The target is a Thoeris anti-defense 2-like domain-containing protein, or possibly one domain of it: MYFRKKQVVIEAVKFEDTPESITAISNLNIDSVVAVDYSGRQPFKIRIRTLEGEMTARLGDYIIKGIHGELYPCKPDIFAETYEECNEPNVMNFGKAIEQLKQGNKVARKGWNGKGMWLVLMPRLYLEAGKANARTIKHIGKNTPLDCQPYIVMWTAEQKWQPGWLASQADMLAEDWQVVGD

The starting design is a 67-residue minibinder: PEEEVYKVKSEIVKYNPKYFPEAYLYYKEFSREAERLREAGDEKGLERYSREMLEEVKRFLEEIKAQ

The two are predicted to dock like this:
């Protein structure tokens, strides 16, 4: 049986010998740093309560906050191999926006959200022969079912339902897509 | 007495992790001044400063335990 690990966005802070870094680590989870080695002649170290017990973090390690709020240290070379920068926790590229549309979610570009615009994917619609409106029947005939392909709708800034949204090159290459809540 | 200061500062965080940023500031202040005195060769000054700081951090630890 094959499984795929779900992708998650995490918050992390690089452990540095600065007040800013120390405060940021504490703000990740105020209760997780359970010991400090302050030896003035040795590298500064902290001990962190993790789900698997206490672990030691050294200067240069990343302190990662998991999805349940648990902290754990990660060496910088392993962090670089395992994680990449995410400019904002809730934005995505166009490919992932299409996946959200297929799941029935609304998506918008960050700039659009200020104007109330969003996209949604409408699924296939099948109406039996004779069940479409009169204008449709005039063109396809009363004996022809209406079999509509899926299509993407834009909800416009004027609050209009605009079927058949077309992605520009800028839209397809954008990385500021996000899911819109209701 | 220098090492004892570091031990008491470590106990502050062990007692209550919320004091981690504050304890860090005490550590940096003490470590910076202690190194200055050591580089100047002022062993008596380092001993005196370390004892003074030790009393201060012990007092702080007792204050947070009383909360």
């Amino acid at each position: 049986m094959y499984f795929r690990k779900k992708q998650v966005v995490i918050e992390a802070v690089k452990f540095e010998d600065t007040p800013e870094s120390i405060t940021a680590i504490s703000n990740l989870n105020i209760d997780s740093v359970v010991a400090v080695d302050y030896s003035g002649r040795q590298p500064f170290k902290i001990r962190i309560r993790t789900l698997e017990g206490e672990m030691t973090a050294r200067l240069g390690d990343y302190i990662i906050k998991g999805i349940h709020g648990e902290l754990y240290p990660c060496k910088p070379d392993i962090f670089a191999e395992t994680y990449e920068e995410c400019n904002e926790p809730n934005v995505m590229n166009f490919g992932k926006a299409i996946e959200q549309l297929k799941q029935g979610n609304k998506v918008a570009r960050k700039g659009w959200n200020g104007k109330g615009m969003w996209l949604v994917l409408m699924p296939r619609l099948y109406l039996e022969a004779g069940k479409a409106n009169a204008r449709t029947i005039k063109h396809i005939g009363k004996n022809t079912p209406l079999d509509c392909q899926p299509y993407i709708v834009m909800w416009t800034a004027e609050q209009k339902w605009q079927p058949g949204w077309l992605a520009s090159q800028a839209d397809m290459l954008a990385e500021d897509w996000q899911v819109v809540g209701d | 007495p220098e090492e004892e200061v570091y031990k008491v500062k470590s106990e502050i965080v062990k007692y209550n992790p919320k004091y981690f940023p504050e304890a860090y500031l005490y550590y940096k202040e003490f470590s910076r001044e202690a190194e200055r005195l050591r580089e100047a060769g002022d062993e008596k000054g380092l001993e005196r400063y370390s004892r003074e700081m030790l009393e201060e951090v012990k007092r702080f630890l007792e204050e947070i335990k009383a909360q």

The site on the target includes helical residues such as P19, I22 and I30, a strand running from V34 to D37, and loop residues including D17, T18, V33, Y38 to R41, and F44. The binder's first helix lies against the target's V33 to G40. A connecting loop passes the target's I30, and the second helix faces its D17, I22, Y38 and F44. The third helix makes no steady contact.

All structures and effects here come from computational prediction, and none has been confirmed by experiment. Each mutant is made from the best design so far, the incumbent, and compared with it. Edited residues always belong to the binder.

## Mutant 1: E3→D

E3 sits near the start of the first helix, with no lasting contact to the target. E3→D keeps its negative charge and shortens it by one carbon.

The mutant scores about level with the starting design, which remains the incumbent. D3 makes no steady contact either, so the length of the side chain appears to matter little here.

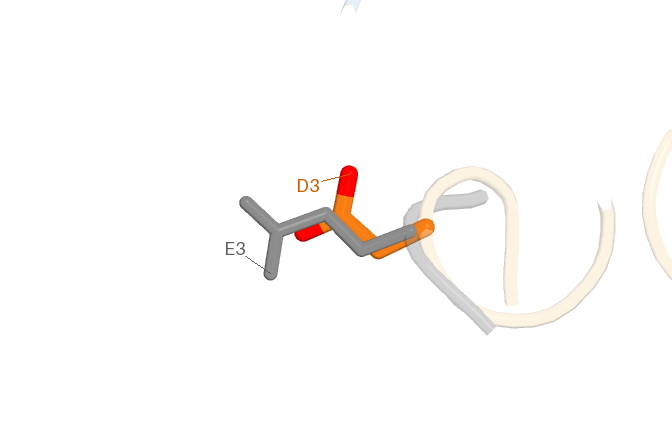
E3→D, with the old side chain in gray and the new in orange; target residues are blue in these close-ups, but none is near enough to appear here. In every panel, a dashed line is a polar contact in that particular model; the text goes by what most predictions agree on, which may be fewer bonds.

## Mutant 2: Y24→M, Y27→F, K28→H

All three edits fall on the second helix. Y24 hydrogen-bonds to the target's D17 and to the backbone of D17 and T18, while packing against those residues and P19, I22 and F44. Y27 rests on the target's Y38 and F44, and K28 forms a salt bridge with its D17.

The combination is predicted to destabilize the complex severely and is dropped. No reliable pose emerges. Methionine and phenylalanine lack the tyrosine hydroxyl, and histidine is mostly uncharged at neutral pH. Weaker polar attachment around the target's D17 is a plausible cause, though the edits cannot be judged separately.

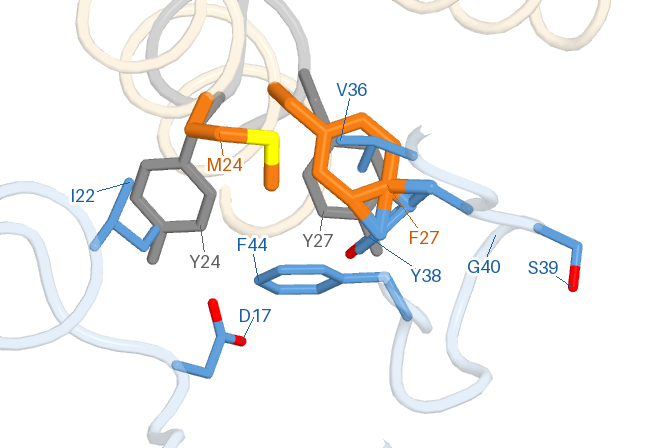
Y24→M and Y27→F, shown with target residues including D17, I22, Y38 and F44.

## Mutant 3: Y26→F

Y26→F removes a hydroxyl from a second-helix residue that has no steady contact with the target.

The predicted stability is essentially unchanged, and the incumbent stays. F26 also stays clear of the target, so the hydroxyl probably had no job at the interface. Elsewhere, the binder's Y6 picks up the target's S39, and its Y27 loses touch with the target's F44.

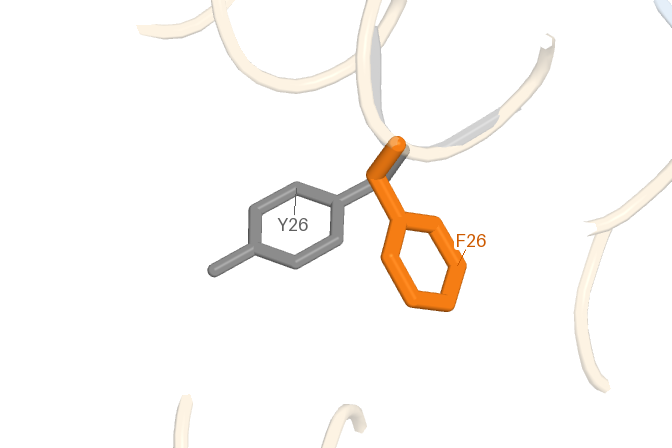
Y26→F, with no target residue close enough to draw.

## Mutant 4: A66→S

A66 is the next-to-last residue, on the third helix and off the interface. A66→S adds a small polar group.

This mutant scores neither above nor below the incumbent to any clear degree, and it is not kept. S66 finds no partner on the target, which fits the lack of effect.

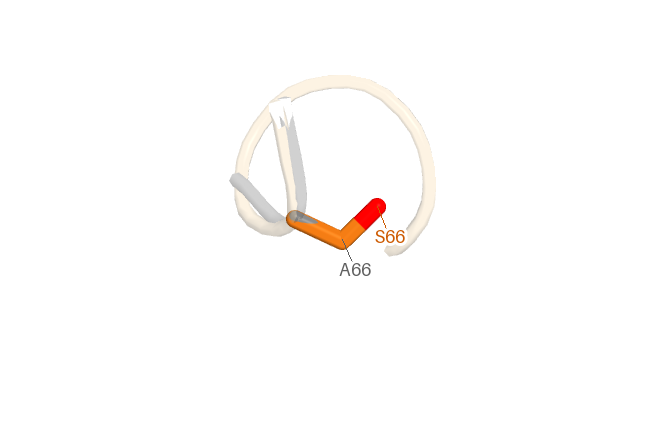
A66→S, too far from the target for any of its residues to appear.

## Mutant 5: F20→V

F20, at the start of the second helix, lays its ring against a hydrophobic patch formed by the target's I22, V33, V36 and I46. F20→V substitutes a smaller, branched hydrocarbon.

The edit is predicted to destabilize the complex, so F20 stays. The mutant's position on the target is uncertain, leaving no dependable contacts to inspect. Valine may simply be too short to cover enough of the patch.

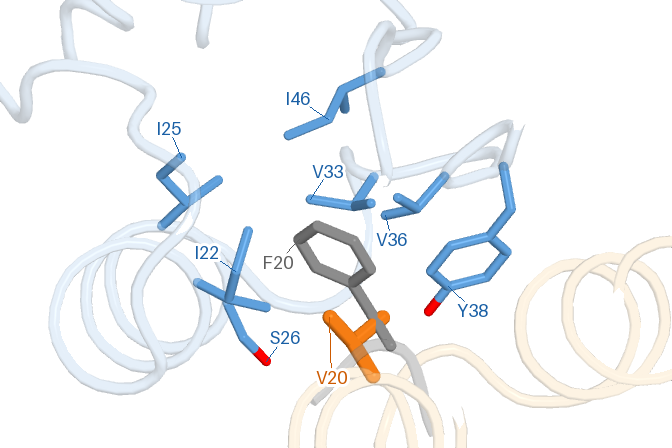
F20→V beside target residues including I22, V33, V36 and I46.

## Mutant 6: P1→M

P1 is the binder's first residue and does not engage the target. P1→M replaces its rigid ring with a flexible, nonpolar chain.

The mutant scores above the incumbent and takes its place. M1 has no steady target contact either. The binder's Y6 gains packing on the target's S39, and its R38 is no longer close to the target's similarly charged R41. Less repulsion could help, but the contacts do not show how an edit at the terminus would bring that about.

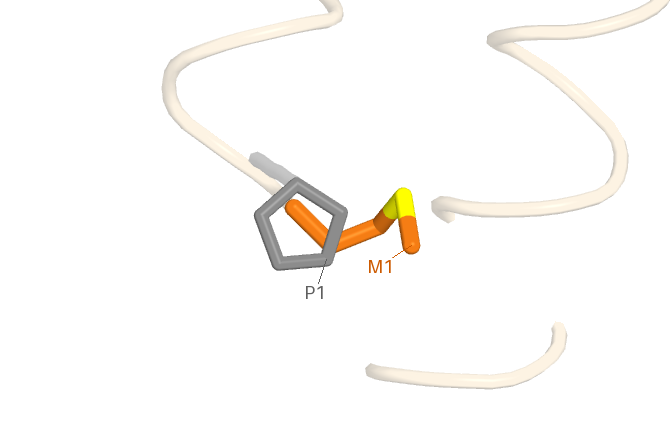
P1→M, with no target residue within drawing range.

## Mutant 7: Y24→K

This time Y24 is edited alone. Y24→K puts a flexible, positive chain in place of the ring that hydrogen-bonds to the target's D17 and T18 and packs against P19, I22 and F44.

The result falls far below the incumbent, and Y24 is retained. The binder cannot be placed with confidence. Lysine might seem a good partner for the target's acidic D17, but it has neither a broad packing surface nor a rigidly positioned hydroxyl. The site probably needs what tyrosine supplies in one piece.

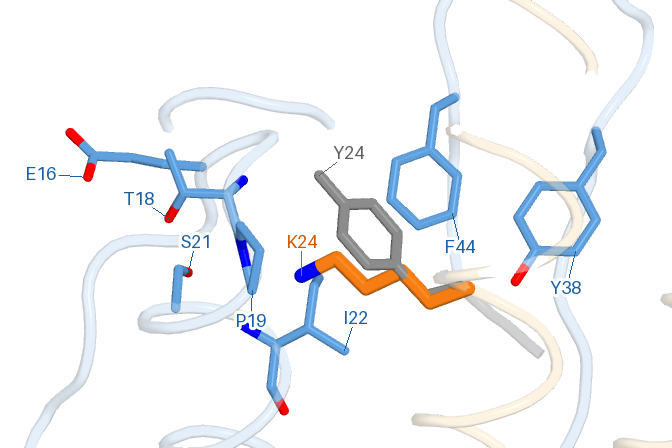
Y24→K laid onto the earlier design's pose, with target residues including T18, P19, I22 and F44.

## Mutant 8: Y27→E

In the incumbent, Y27 on the second helix packs against the target's Y38. Y27→E trades the aromatic ring for an acid.

A less stable complex is predicted, and the edit is discarded. E27 still touches the target's Y38, but touching is not the same as fitting well. Glutamate offers less nonpolar surface, and its charge likely sits poorly against an aromatic neighbor.

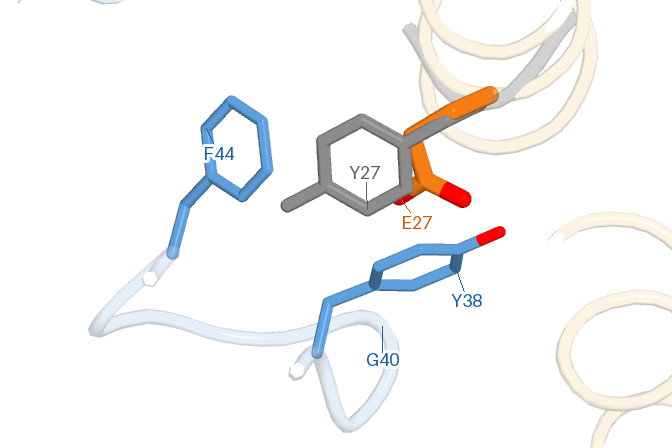
Y27→E with the target's Y38, G40 and F44.

## Mutant 9: P17→N

P17 lies in the loop between the first two helices and packs on the target's D31 and V33. P17→N makes the position polar and frees its backbone.

The mutant scores below the incumbent, so the proline stays. N17 does make contacts: its backbone hydrogen-bonds to the target's S26, its side chain hydrogen-bonds to the backbone of I30, and it packs on I30 and V33. The binder's P21 also reaches the target's T23, while its R38 returns to the vicinity of the target's R41. The new bonds may not repay that repulsion and the loss of proline's stiffness.

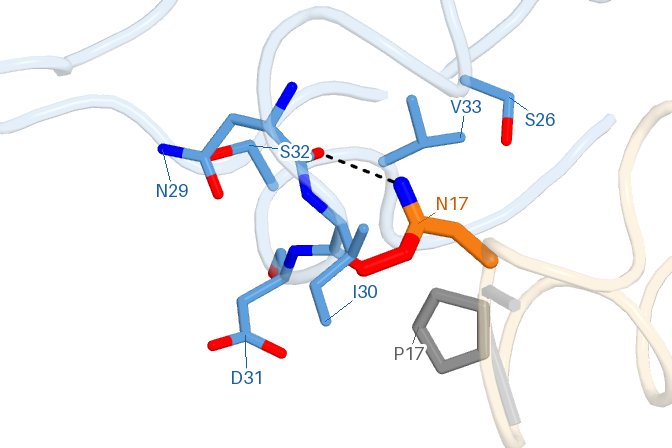
P17→N among target residues including S26, I30, D31 and V33.

## Mutant 10: K9→I

K9, on the first helix, leans on the target's Y38. K9→I removes the charge and supplies a compact hydrophobic group.

This edit is predicted to stabilize the complex, and it joins M1 in the new incumbent. I9 packs on the same Y38, and the binder's neighboring S10 gains a hydrogen bond to that residue's backbone. The binder's P17 shifts from the target's D31 to I30, its L25 leaves the target's P19, and its K14 comes near the positive R47 of the target. Isoleucine likely suits the aromatic ring better than lysine does, and may settle the helix against this loop.

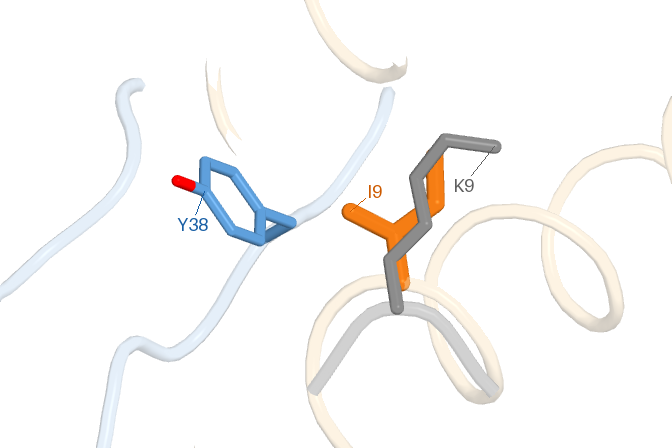
K9→I next to the target's Y38.

## Mutant 11: Y6→H, Y24→L, Y27→F

Three tyrosines change together. Y6, on the first helix, covers the target's Y38, S39 and G40. Y24 holds its contacts around the target's D17, T18 and I22, and in this incumbent its backbone also hydrogen-bonds to the target's Y38. Y27 packs on the target's Y38 and F44.

The predicted destabilization is large, and none of the edits is kept. No trustworthy pose is found. Leucine cannot make the side-chain hydrogen bonds of Y24, which makes it a natural suspect, but the other two edits may contribute.

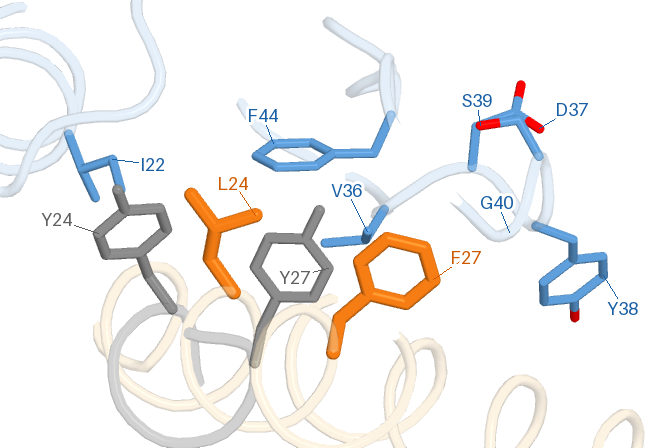
Y24→L and Y27→F, with target residues including I22, V36, Y38 and F44.

## Mutant 12: E3→D

E3→D returns in a different setting, because E3 now hydrogen-bonds to the backbone of the target's G40.

The two designs score about the same, and E3 remains. D3 gives up that bond and forms a salt bridge with the target's R41. One polar contact seems to substitute for the other.

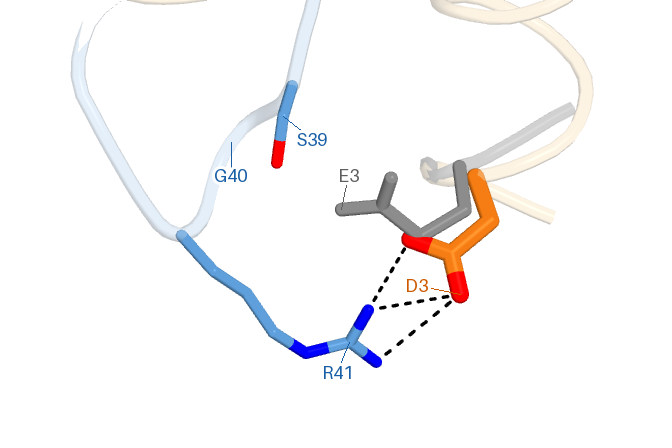
E3→D near the target's S39, G40 and R41.

## Mutant 13: Y6→T, F20→Y, Y24→K

Y6→T shrinks the residue covering the target's Y38 to G40. F20→Y adds a hydroxyl to the ring that meets the target's I22, V36 and I46. Y24→K again replaces the tyrosine bonded to the target's D17 and T18.

This mutant lands far below the incumbent and is set aside. Its binding mode is unresolved. Y24→K alone already caused a large predicted loss, so the result says little about T6 or Y20.

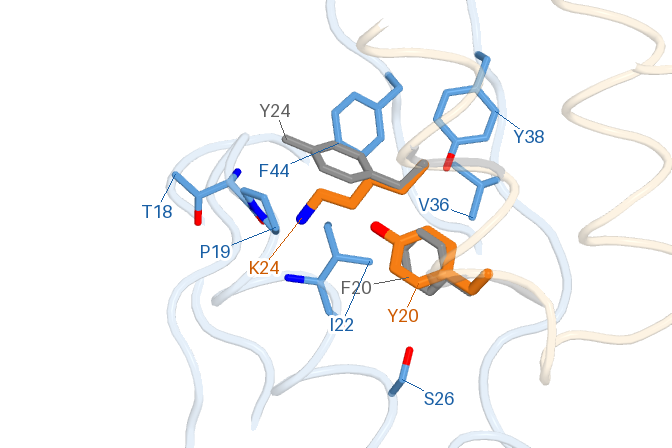
F20→Y and Y24→K laid onto the earlier design's pose, with target residues including T18, I22, V36 and F44.

## Mutant 14: F20→I, E43→K, M53→K

F20→I puts a branched aliphatic chain where the ring packs on the target's I22, V36 and I46. E43→K and M53→K add positive charge to the third helix, at positions without steady target contacts.

Together they are predicted to stabilize the complex, and all three are carried forward. I20 packs on the target's V33, while neither lysine engages the target. The binder's E3 gains packing and a backbone hydrogen bond at the target's R41. Its Y24 loses the backbone bond to the target's Y38, and its K28 stops packing on D17 but keeps the salt bridge.

Isoleucine is one carbon larger than the valine tried earlier and may reach the patch better. However, the lysines arrive with it, and the background has changed since that test, so no single edit can take the credit.

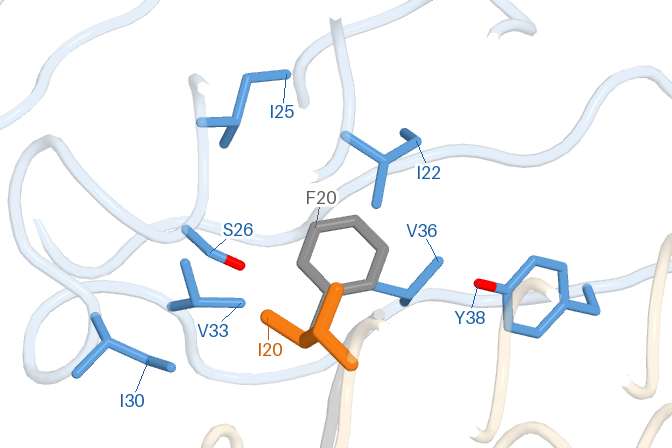
F20→I with target residues including I22, I30, V33 and V36.

## Mutant 15: E3→D, K18→R, V57→L

E3 now hydrogen-bonds to the backbone of the target's G40 and R41 and packs on R41. K18, in the loop, only grazes the target's I30, and V57 on the third helix has no steady contact. Each is swapped for a close chemical relative.

The mutant scores below the incumbent and is not adopted. D3 forms a salt bridge with the target's R41, R18 brushes I30, and L57 stays off the interface. E3→D made no clear difference twice before. It may cost more now that E3 is better engaged, or the other edits may be responsible.

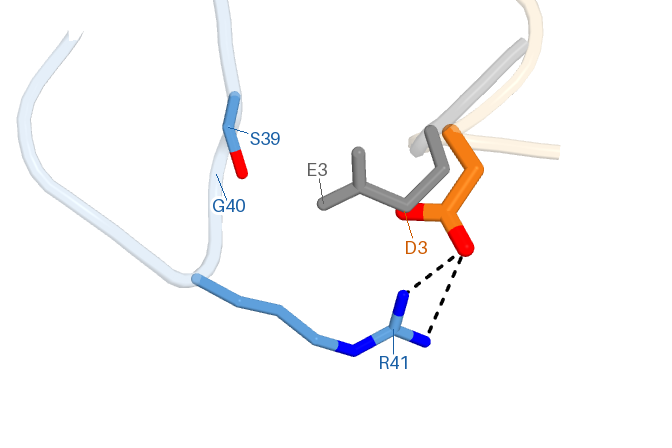
E3→D alongside the target's S39, G40 and R41.

## Mutant 16: S10→L

S10, on the first helix, hydrogen-bonds to the backbone of the target's V36 and Y38. S10→L replaces its hydroxyl with a bulky nonpolar group.

The complex is predicted to be far less stable, so S10 stays. The prediction settles on no convincing pose. Leucine's side chain cannot form those bonds, and it probably crowds a spot where the helix runs close to the target's backbone.

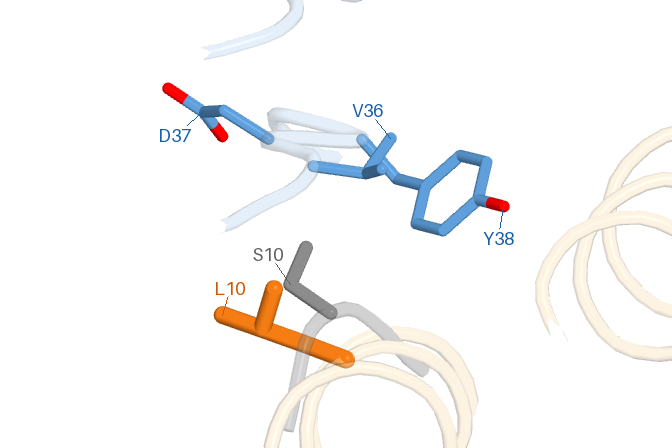
S10→L with the target's V36, D37 and Y38.

## What this target wants

The best design is mutant 14, which carries P1→M, K9→I, F20→I, E43→K and M53→K. It scores far above the start, and its interface is predicted with confidence.

Its sequence is: MEEEVYKVISEIVKYNPKYIPEAYLYYKEFSREAERLREAGDKKGLERYSREKLEEVKRFLEEIKAQ

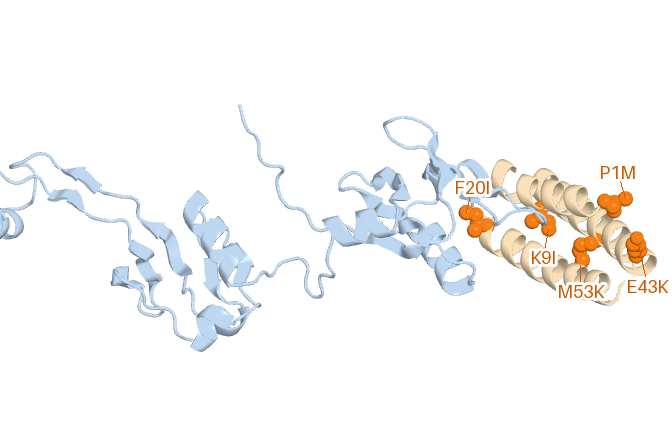
The final complex, with the target in pale blue, the binder in pale orange and the side chains that differ from the start as orange spheres.

The predictions favor two anchors on the binder. One is tyrosine at 24, hydrogen-bonding to the target's D17 and T18 while packing on P19 and I22. Every mutant lacking it scores far lower, though only lysine was tried alone. The other is a small hydrogen-bonding residue at 10, where serine meets the backbone of the target's V36 and Y38.

Around the target's Y38, the predictions favor nonpolar surface: isoleucine over lysine at binder position 9, and tyrosine over glutamate at 27. Position 20 appears to need a hydrophobic side chain larger than valine, and the loop does better with proline than asparagine at 17. The binder's Y6, V13 and salt-bridging K28 complete the modelled interface without having been tested individually, while E3 reaches the target's G40 and R41.

The changes to avoid, by these predictions, are replacing Y24, adding bulk at 10, and putting charge against the target's Y38. An extra hydrogen bond or salt bridge does not by itself improve the predicted binding, and the contacts give little guidance on edits away from the interface.